Changing a minibinder against a Parcubacteria peroxiredoxin

The target is a thioredoxin-dependent peroxiredoxin from the Parcubacteria group: MIGNPAPDFALKDQAGKLRSLSDWRGSWIVLYFYPKDMTSGCTLEAQEFRDHEYELDDLGAEVVGVSADSVKSHKDFCDNQNLAFTLLSDPDGEVCRMYDVWREKNVFGAKTAGIERTTFLIDPEGKIAKLYSNVKPMGHAMKVIEDIKGLEKKVN

The starting binder is a 65-residue minibinder: MTPLFFELEDYYPEFSREQKRTHNRNLIKAFENMLRKAKRNGDSKERIREIERDLAFTKRMLRAL

Co-folded model of the target and the binder:
């Protein structure tokens, strides 16, 4: 996974515009998967990325969030929390399965699925540079920023 | 068919109990405002029900803190 091309996909953003991962080629991409809009941890995670937007922009990094919530839910989340970065709607979970972030649960003998909070740091060439599994929201944005800086020093 | 997501955010141990309560109170206010806007704007009944479910869930989480 690390060092390999990130799988491309196309999903609608919070404005209803179809976006492909390749649209951000040339930038660092902080592709983060989160369980559900407007839950406690997901709101904290989004706020952390929002509050570091200047540092991310200075690094040429784009934050791209993915959940199974609808386009309308994403728009409401962005409006409510003043999020300027992109949220992509994966209502069928196809991209979540492609990135292997779906986790199965057993509820009274029936399977259901949920998203594990996961971040893929993708370099400007479209390769996965780092994977963050079972992410804790607090401090995550700062950790990703520091890792980008460290990776850029090695490349340059 | 859209899978049913039930992934609770169960991990913000760095917050004190009161910080968790404050965060959830703010979410409840956000949902209430969002619900009022959805009704005013004539959003679909399906969307309004989604907001109502999320509001009810958030209130339940606050009571459990």
């Amino acid at each position: 996974m690390i060092g390999n091309p990130a799988p491309d996909f196309a999903l609608k953003d919070q404005a209803g515009k179809l976006r492909s991962l390749s649209d951000w080629r040339g930038s660092w991409i902080v592709l983060y998967f989160y369980p559900k809009d407007m839950t406690s941890g997901c709101t904290l995670e989004a706020q952390e990325f929002r509050d570091h937007e200047y540092e991310l922009d200075d690094l040429g990094a784009e934050v791209v969030g993915v959940s199974a919530d609808s386009v309308k839910s994403h728009k409401d989340f962005c409006d409510n929390q003043n999020l300027a970065f992109t949220l992509l709607s994966d209502p069928d979970g196809e991209v979540c399965r492609m990135y292997d972030v779906w986790r199965e649960k057993n509820v009274f003998g029936a399977k259901t699925a949920g998203i594990e909070r996961t971040t893929f740091l993708i370099d400007p060439e479209g390769k996965i540079a780092k994977l963050y599994s079972n992410v804790k929201p607090m401090g995550h944005a700062m950790k990703v920023i520091e890792d980008i800086k460290g990776l850029e020093k090695k490349v340059n | 068919m859209t899978p049913l997501f039930f992934e609770l955010e169960d991990y913000y141990p760095e917050f004190s109990r009161e910080q968790k309560r404050t965060h959830n109170r703010n979410l409840i206010k956000a949902f209430e405002n969002m619900l009022r806007k959805a009704k005013r704007n004539g959003d679909s009944k399906e969307r309004i029900r989604e907001i109502e479910r999320d509001l009810a869930f958030t209130k339940r989480m606050l009571r459990a803190l």

All structures and binding changes here are a computational model's predictions, not observations.

True or false: F31L/R47Y would cost the binder some of its binding. Prediction: true, binding is lost. In the starting binder, Phe31 rests on target Met38, while Arg47 lies against target Lys72 and Ser73 and pairs with Asp76. Tyrosine cannot form that salt bridge, a possible cause, but the mutant has no reliable pose to inspect.

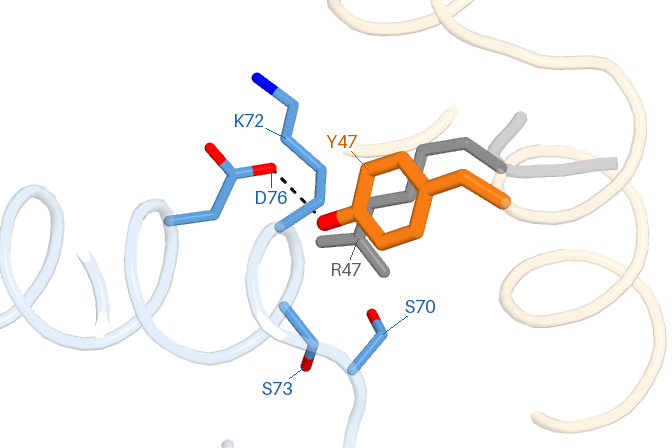
R47Y near target Lys72, Ser73 and Asp76, with the old side chain gray, the new one orange and target residues blue. Here and below, any dashes link polar atoms that lie close in one sampled model; the description keeps to bonds found in a majority of the models.

Should Y11H/D54N be considered a gain-of-binding mutant? Prediction: no, it loses much binding. The binder's loop residue Tyr11 only grazes target Pro137, whereas Asp54, in the second helix, forms a salt bridge with target Lys36. Removing that negative charge may matter, though the mutant cannot be placed with confidence.

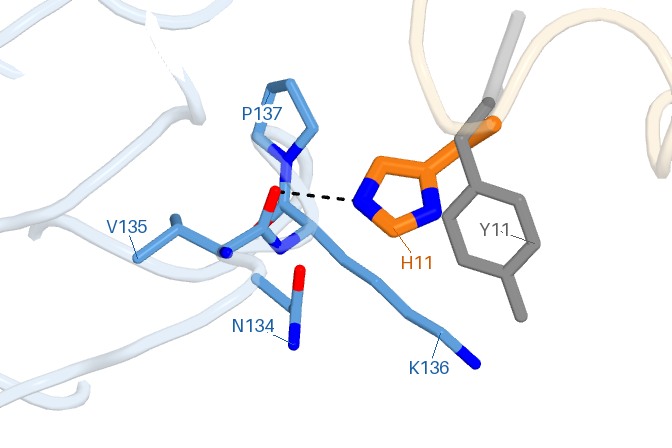
Y11H near target Val135, Lys136 and Pro137.

Give a verdict on L4V/D54E: tighter, looser, or the same? Prediction: looser. Binder Leu4 just brushes target Thr112 and Ala113. Glutamate preserves the charge facing target Lys36 but is longer, so reach could matter too. The pose is too uncertain to tell.

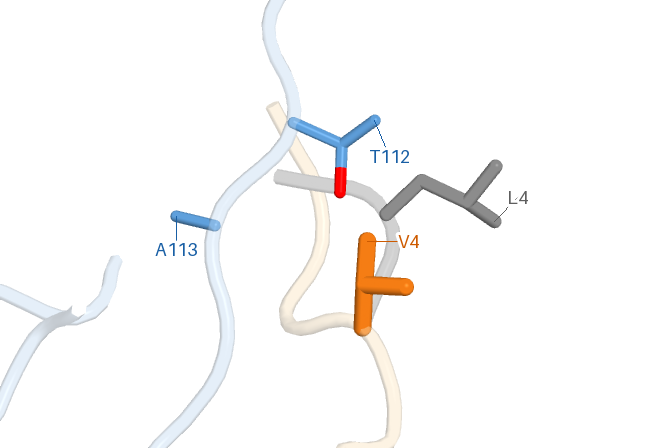
L4V near target Thr112 and Ala113.

Is R47H/D54R harmful or helpful? Prediction: harmful, apparently. Histidine is a short, mostly neutral partner for target Asp76, and arginine brings a positive charge toward target Lys36. Both salt bridges are probably forfeited, although no dependable pose confirms it.

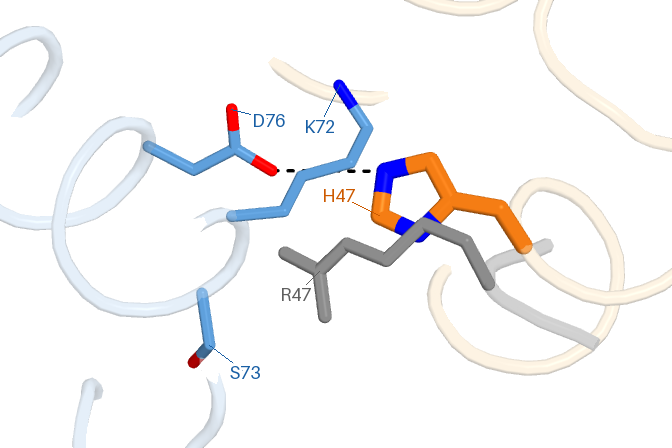
R47H near target Lys72, Ser73 and Asp76.

How does E7R/E9L affect affinity for the target? Prediction: affinity decreases. In the binder's loop, Glu7 lies against target Pro35 and Glu9 skims target Arg117. Losing both acids may suit this basic neighborhood poorly, but these modest contacts and an unresolved pose leave the cause open.

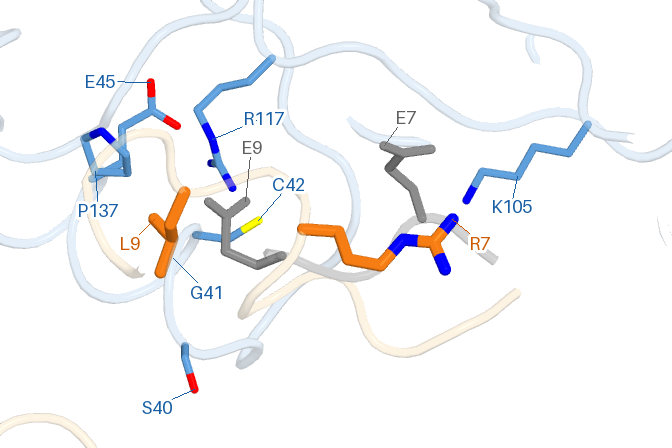
E7R/E9L near target Ser40, Lys105, Arg117 and Pro137.

What's the binding outcome of A30S/F31L? Prediction: a large improvement. In the binder's first helix, Ala30 hardly reaches target Met38 and Asn80. Ser30 hydrogen-bonds to target Gln81 and, through its backbone, to Asn80, while Leu31 keeps the contact with Met38. The binder shifts: its Tyr12 gains a hydrogen bond to target Ser40, Asn24 loses one, and Glu14 leaves target Met138. A small hydroxyl plausibly suits these target amides, though neither change is tested alone. Both carry forward in the best design so far.

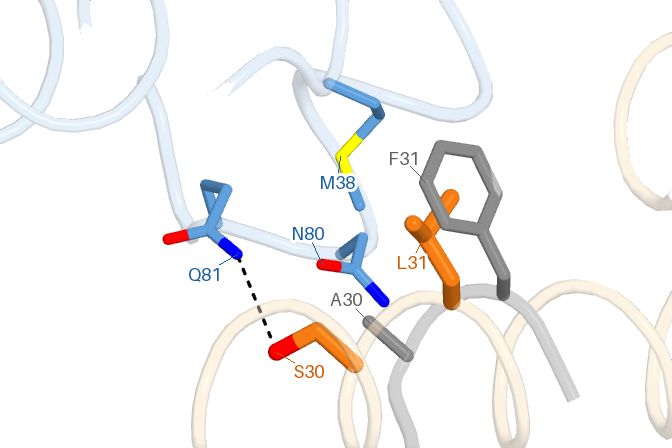
A30S/F31L near target Met38, Asn80 and Gln81.

True or false: L4A/R47N would weaken binding. Prediction: true, and greatly. Binder Leu4, which now sits against target Lys36, becomes an alanine that scarcely reaches it. Asn47 still touches target Lys72 but loses Ser73 and the Asp76 salt bridge. Both replacements seem too short, and asparagine also lacks the charge.

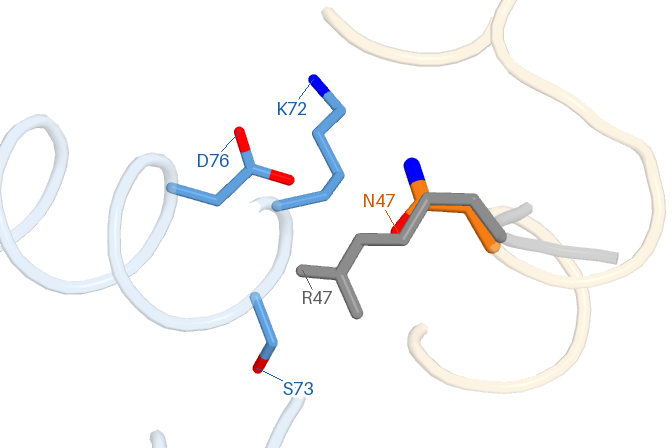
R47N near target Lys72, Ser73 and Asp76.

Does S30L/N33Y count as a gain-of-binding mutant? Prediction: no, binding falls sharply. Leucine removes the binder hydroxyl facing target Gln81, and tyrosine adds bulk where binder Asn33 lightly meets target Asn80. Crowding of this polar patch is plausible, but no trustworthy pose emerges.

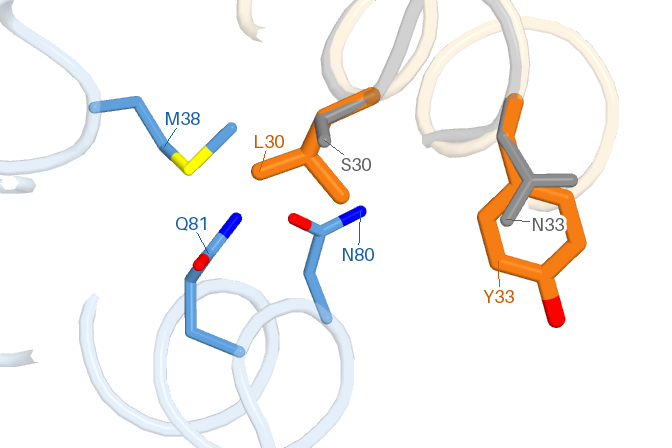
S30L/N33Y near target Met38, Asn80 and Gln81.

Is binding tighter, looser, or the same with L27K/E50R? Prediction: much looser. Binder Leu27 nestles against target Met38, Thr39, Ser40 and Thr43, where a charged lysine may be costly to bury. Replacing binder Glu50 could relieve repulsion from target Asp69, yet any benefit is hidden, and the pose is uncertain.

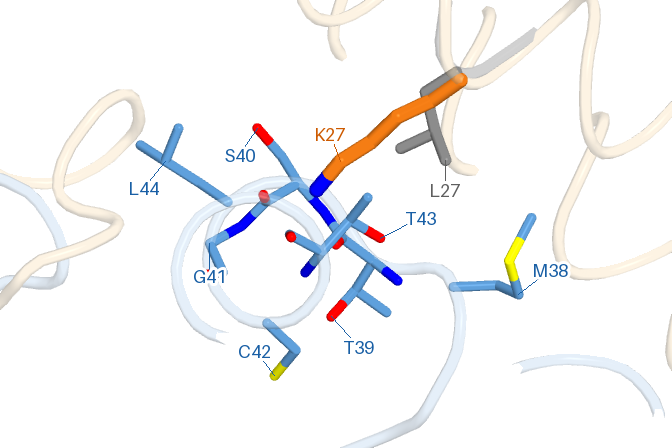
L27K near target Met38, Thr39, Ser40 and Thr43.

Does L8Y/Y11I harm or help? Prediction: it appears to harm binding badly. Binder Leu8 only brushes target Val107, but Tyr11 now lies across target Gly41, Arg117 and Pro137. Isoleucine may be unable to cover what that broad ring does, though no firm pose is available to check.

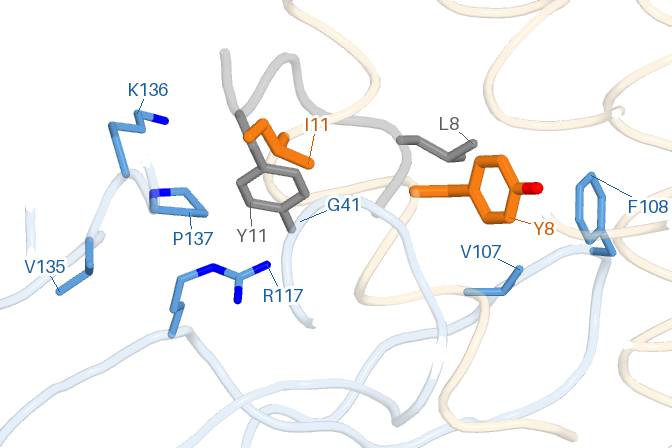
L8Y/Y11I near target Gly41, Val107, Phe108, Arg117 and Pro137.

What does F5W/R47Y do to affinity? Prediction: affinity decreases greatly. Tryptophan enlarges the binder ring resting on target Thr112, and tyrosine again removes the charge paired with target Asp76. The mutant's placement is unreliable, so either could be responsible.

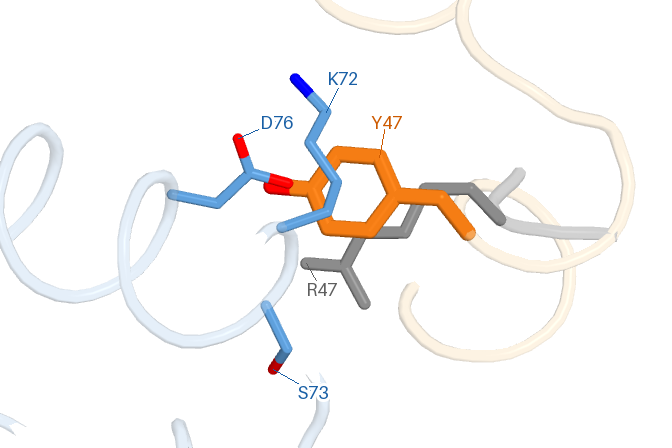
R47Y near target Lys72, Ser73 and Asp76.

What's the outcome of Y12E/L27H for binding? Prediction: a large reduction. Binder Tyr12 hydrogen-bonds to target Ser40 and leans on Leu44, while binder Leu27 covers the stretch around target Met38. An acid and a polar ring probably match these nonpolar contacts poorly, although no convincing pose results.

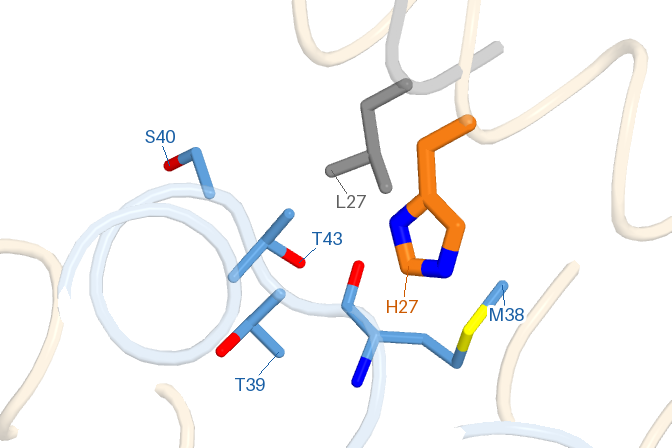
L27H near target Met38, Thr39, Ser40 and Thr43.

True or false: L27F/M34F would cost the binder some binding. Prediction: true, a great deal. Binder Phe27 keeps target Thr39 and Ser40 but loses Met38 and Thr43. Binder Phe34 retains target Met38 and Asn80, adding a backbone hydrogen bond to the latter, but loses Asp76. The binder moves, and its Tyr12 and His23 lose their hydrogen bonds to target Ser40. New salt bridges to target Arg117 and Lys136 evidently do not compensate, suggesting that the rings disturb a close fit.

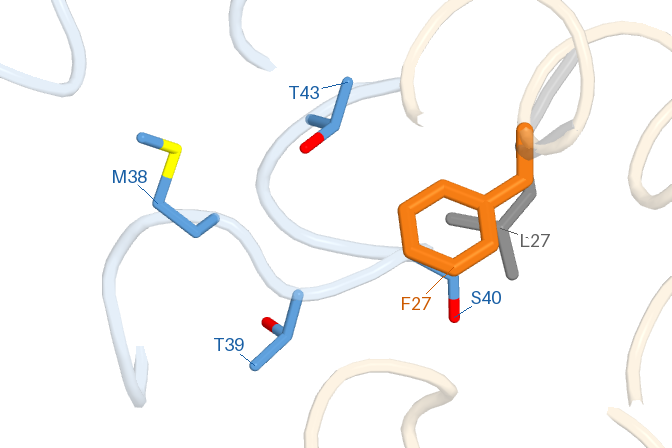
L27F near target Met38, Thr39, Ser40 and Thr43.

Should L8F/Y12I be considered a gain-of-binding mutant? Prediction: yes, it gains binding. Where binder Leu8 grazes target Val107, Phe8 settles against Phe108. Binder Ile12 gives up the hydrogen bond to target Ser40 but keeps Leu44 and adds Gly41. Elsewhere, binder Glu14 regains target Met138 and Leu27 slips off Ser40. Better nonpolar packing may outweigh the lost bond, though the credit cannot be divided. Both changes join the best design so far.

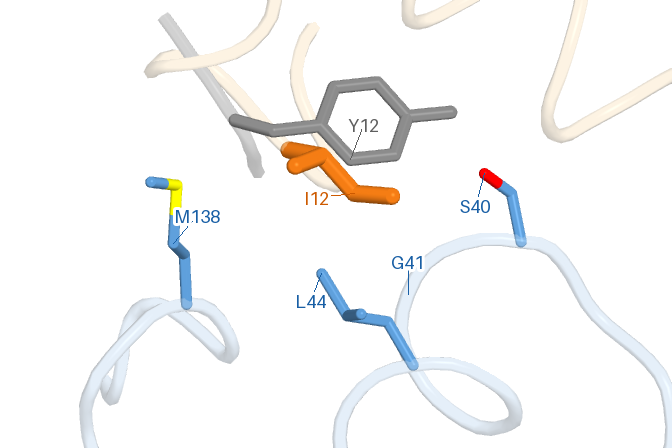
Y12I near target Ser40, Gly41, Leu44 and Met138.

Give a verdict on F8L/H23L: tighter, looser, or the same? Prediction: looser. Returning binder position 8 to leucine drops the contact with target Phe108. In the first helix, Leu23 still touches target Ser40 but loses Leu44 and histidine's hydrogen bond to the Ser40 backbone. Binder Ile12, Phe15 and Ser30 also shed contacts, so the ring, the hydrogen bond or both may steady the wider interface.

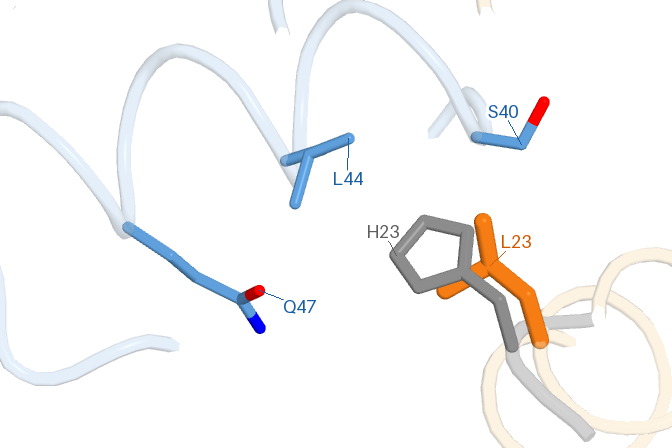
H23L near target Ser40, Leu44 and Gln47.

Is F5N/R47S harmful or helpful? Prediction: very harmful, apparently. Binder Phe5 now spans target Val107 and Thr112; Asn5 keeps Thr112 and bonds backbone to backbone with Ala113, but loses Val107. Binder Ser47 merely grazes target Lys72 and has no salt bridge to Asp76. The binder shifts, and new contacts from its Thr2 seem a poor trade for the ring and the charge.

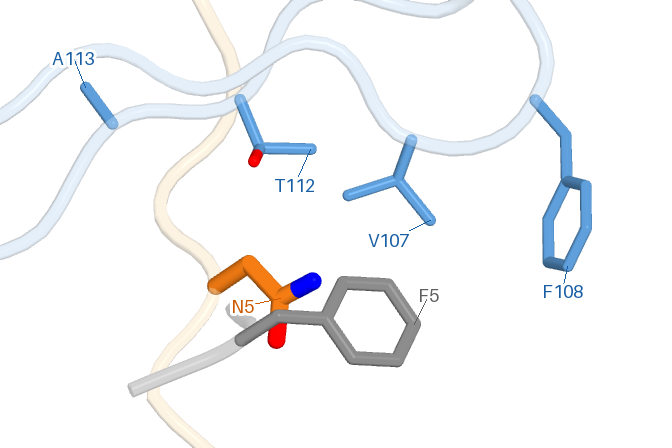
F5N near target Val107, Phe108, Thr112 and Ala113.

Evaluate the effect of F5L/L27Q on affinity. Prediction: affinity decreases steeply. Binder Leu5 leaves target Val107 and Thr112 and only skims Pro35 and Lys36. Binder Gln27 swaps leucine's packing for hydrogen bonds to target Thr43 and the Met38 backbone. The pose moves, taking binder Phe15 and His23 off target Leu44. The added hydrogen bonds apparently cannot replace the lost packing.

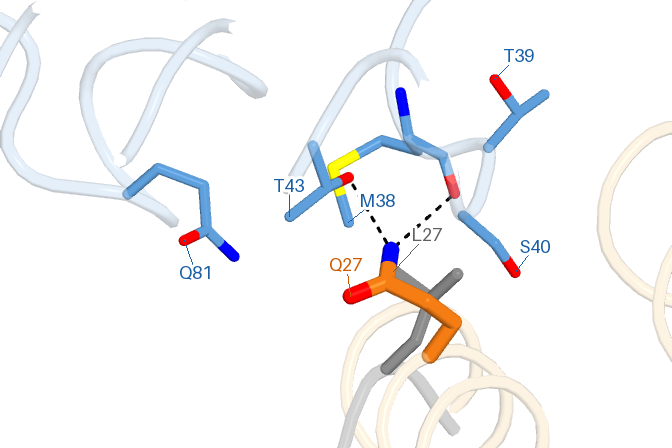
L27Q near target Met38, Thr39, Ser40 and Thr43.

What's the binding outcome of L4V/L27F? Prediction: a large reduction. Binder position 4 trades a faint contact with target Thr112 for one with Ala113. Binder Phe27 keeps target Met38 and Thr39 but again loses Thr43. The binder shifts and, despite fresh contacts elsewhere, its Ile12 leaves target Gly41 and Leu44. Phenylalanine may be too bulky at position 27.

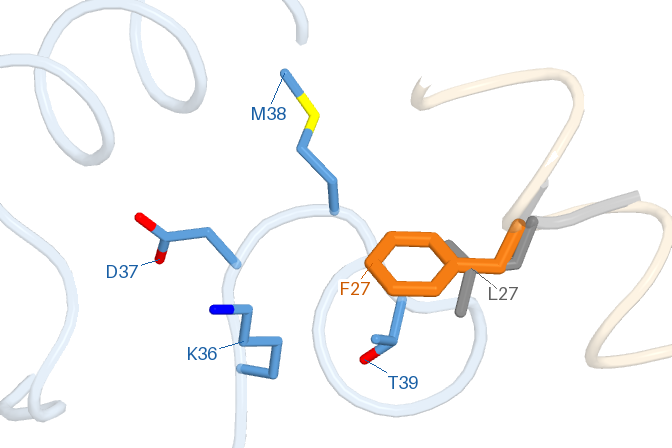
L27F near target Lys36, Asp37, Met38 and Thr39.

The best design overall carries L8F/Y12I/A30S/F31L, has a confidently modelled interface and is predicted to bind far better than the start: MTPLFFEFEDYIPEFSREQKRTHNRNLIKSLENMLRKAKRNGDSKERIREIERDLAFTKRMLRAL

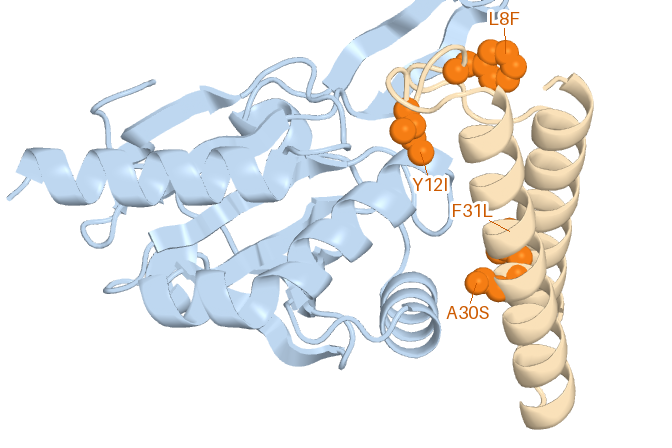
The final complex, with the target pale blue, the binder pale orange and side chains that differ from the start as orange spheres.

Because changes always come in pairs, the lessons for single positions are inferences. In the binder's loop, the predictions favor nonpolar packing: Phe5 on target Val107 and Thr112, Phe8 on Phe108, Tyr11 over Ser40 and Gly41, Ile12 on Gly41 and Leu44, and Phe15 on Leu44 and Met138.

In the binder's first helix, they favor a hydrogen-bond donor, His23, at the target's Ser40 backbone and a small polar Ser30 beside Asn80 and Gln81. Aliphatic Leu27, Leu31 and Met34 surround target Met38. In the second helix, they favor a long, positive Arg47 for target Asp76 and a short, negative Asp54 for Lys36.

The predictions argue against breaking those salt bridges, replacing Phe5 or Tyr11, adding bulk at position 30, or putting a charged, polar or aromatic side chain at position 27. New hydrogen bonds and salt bridges do not appear to repay the loss of close packing around target Met38 to Leu44.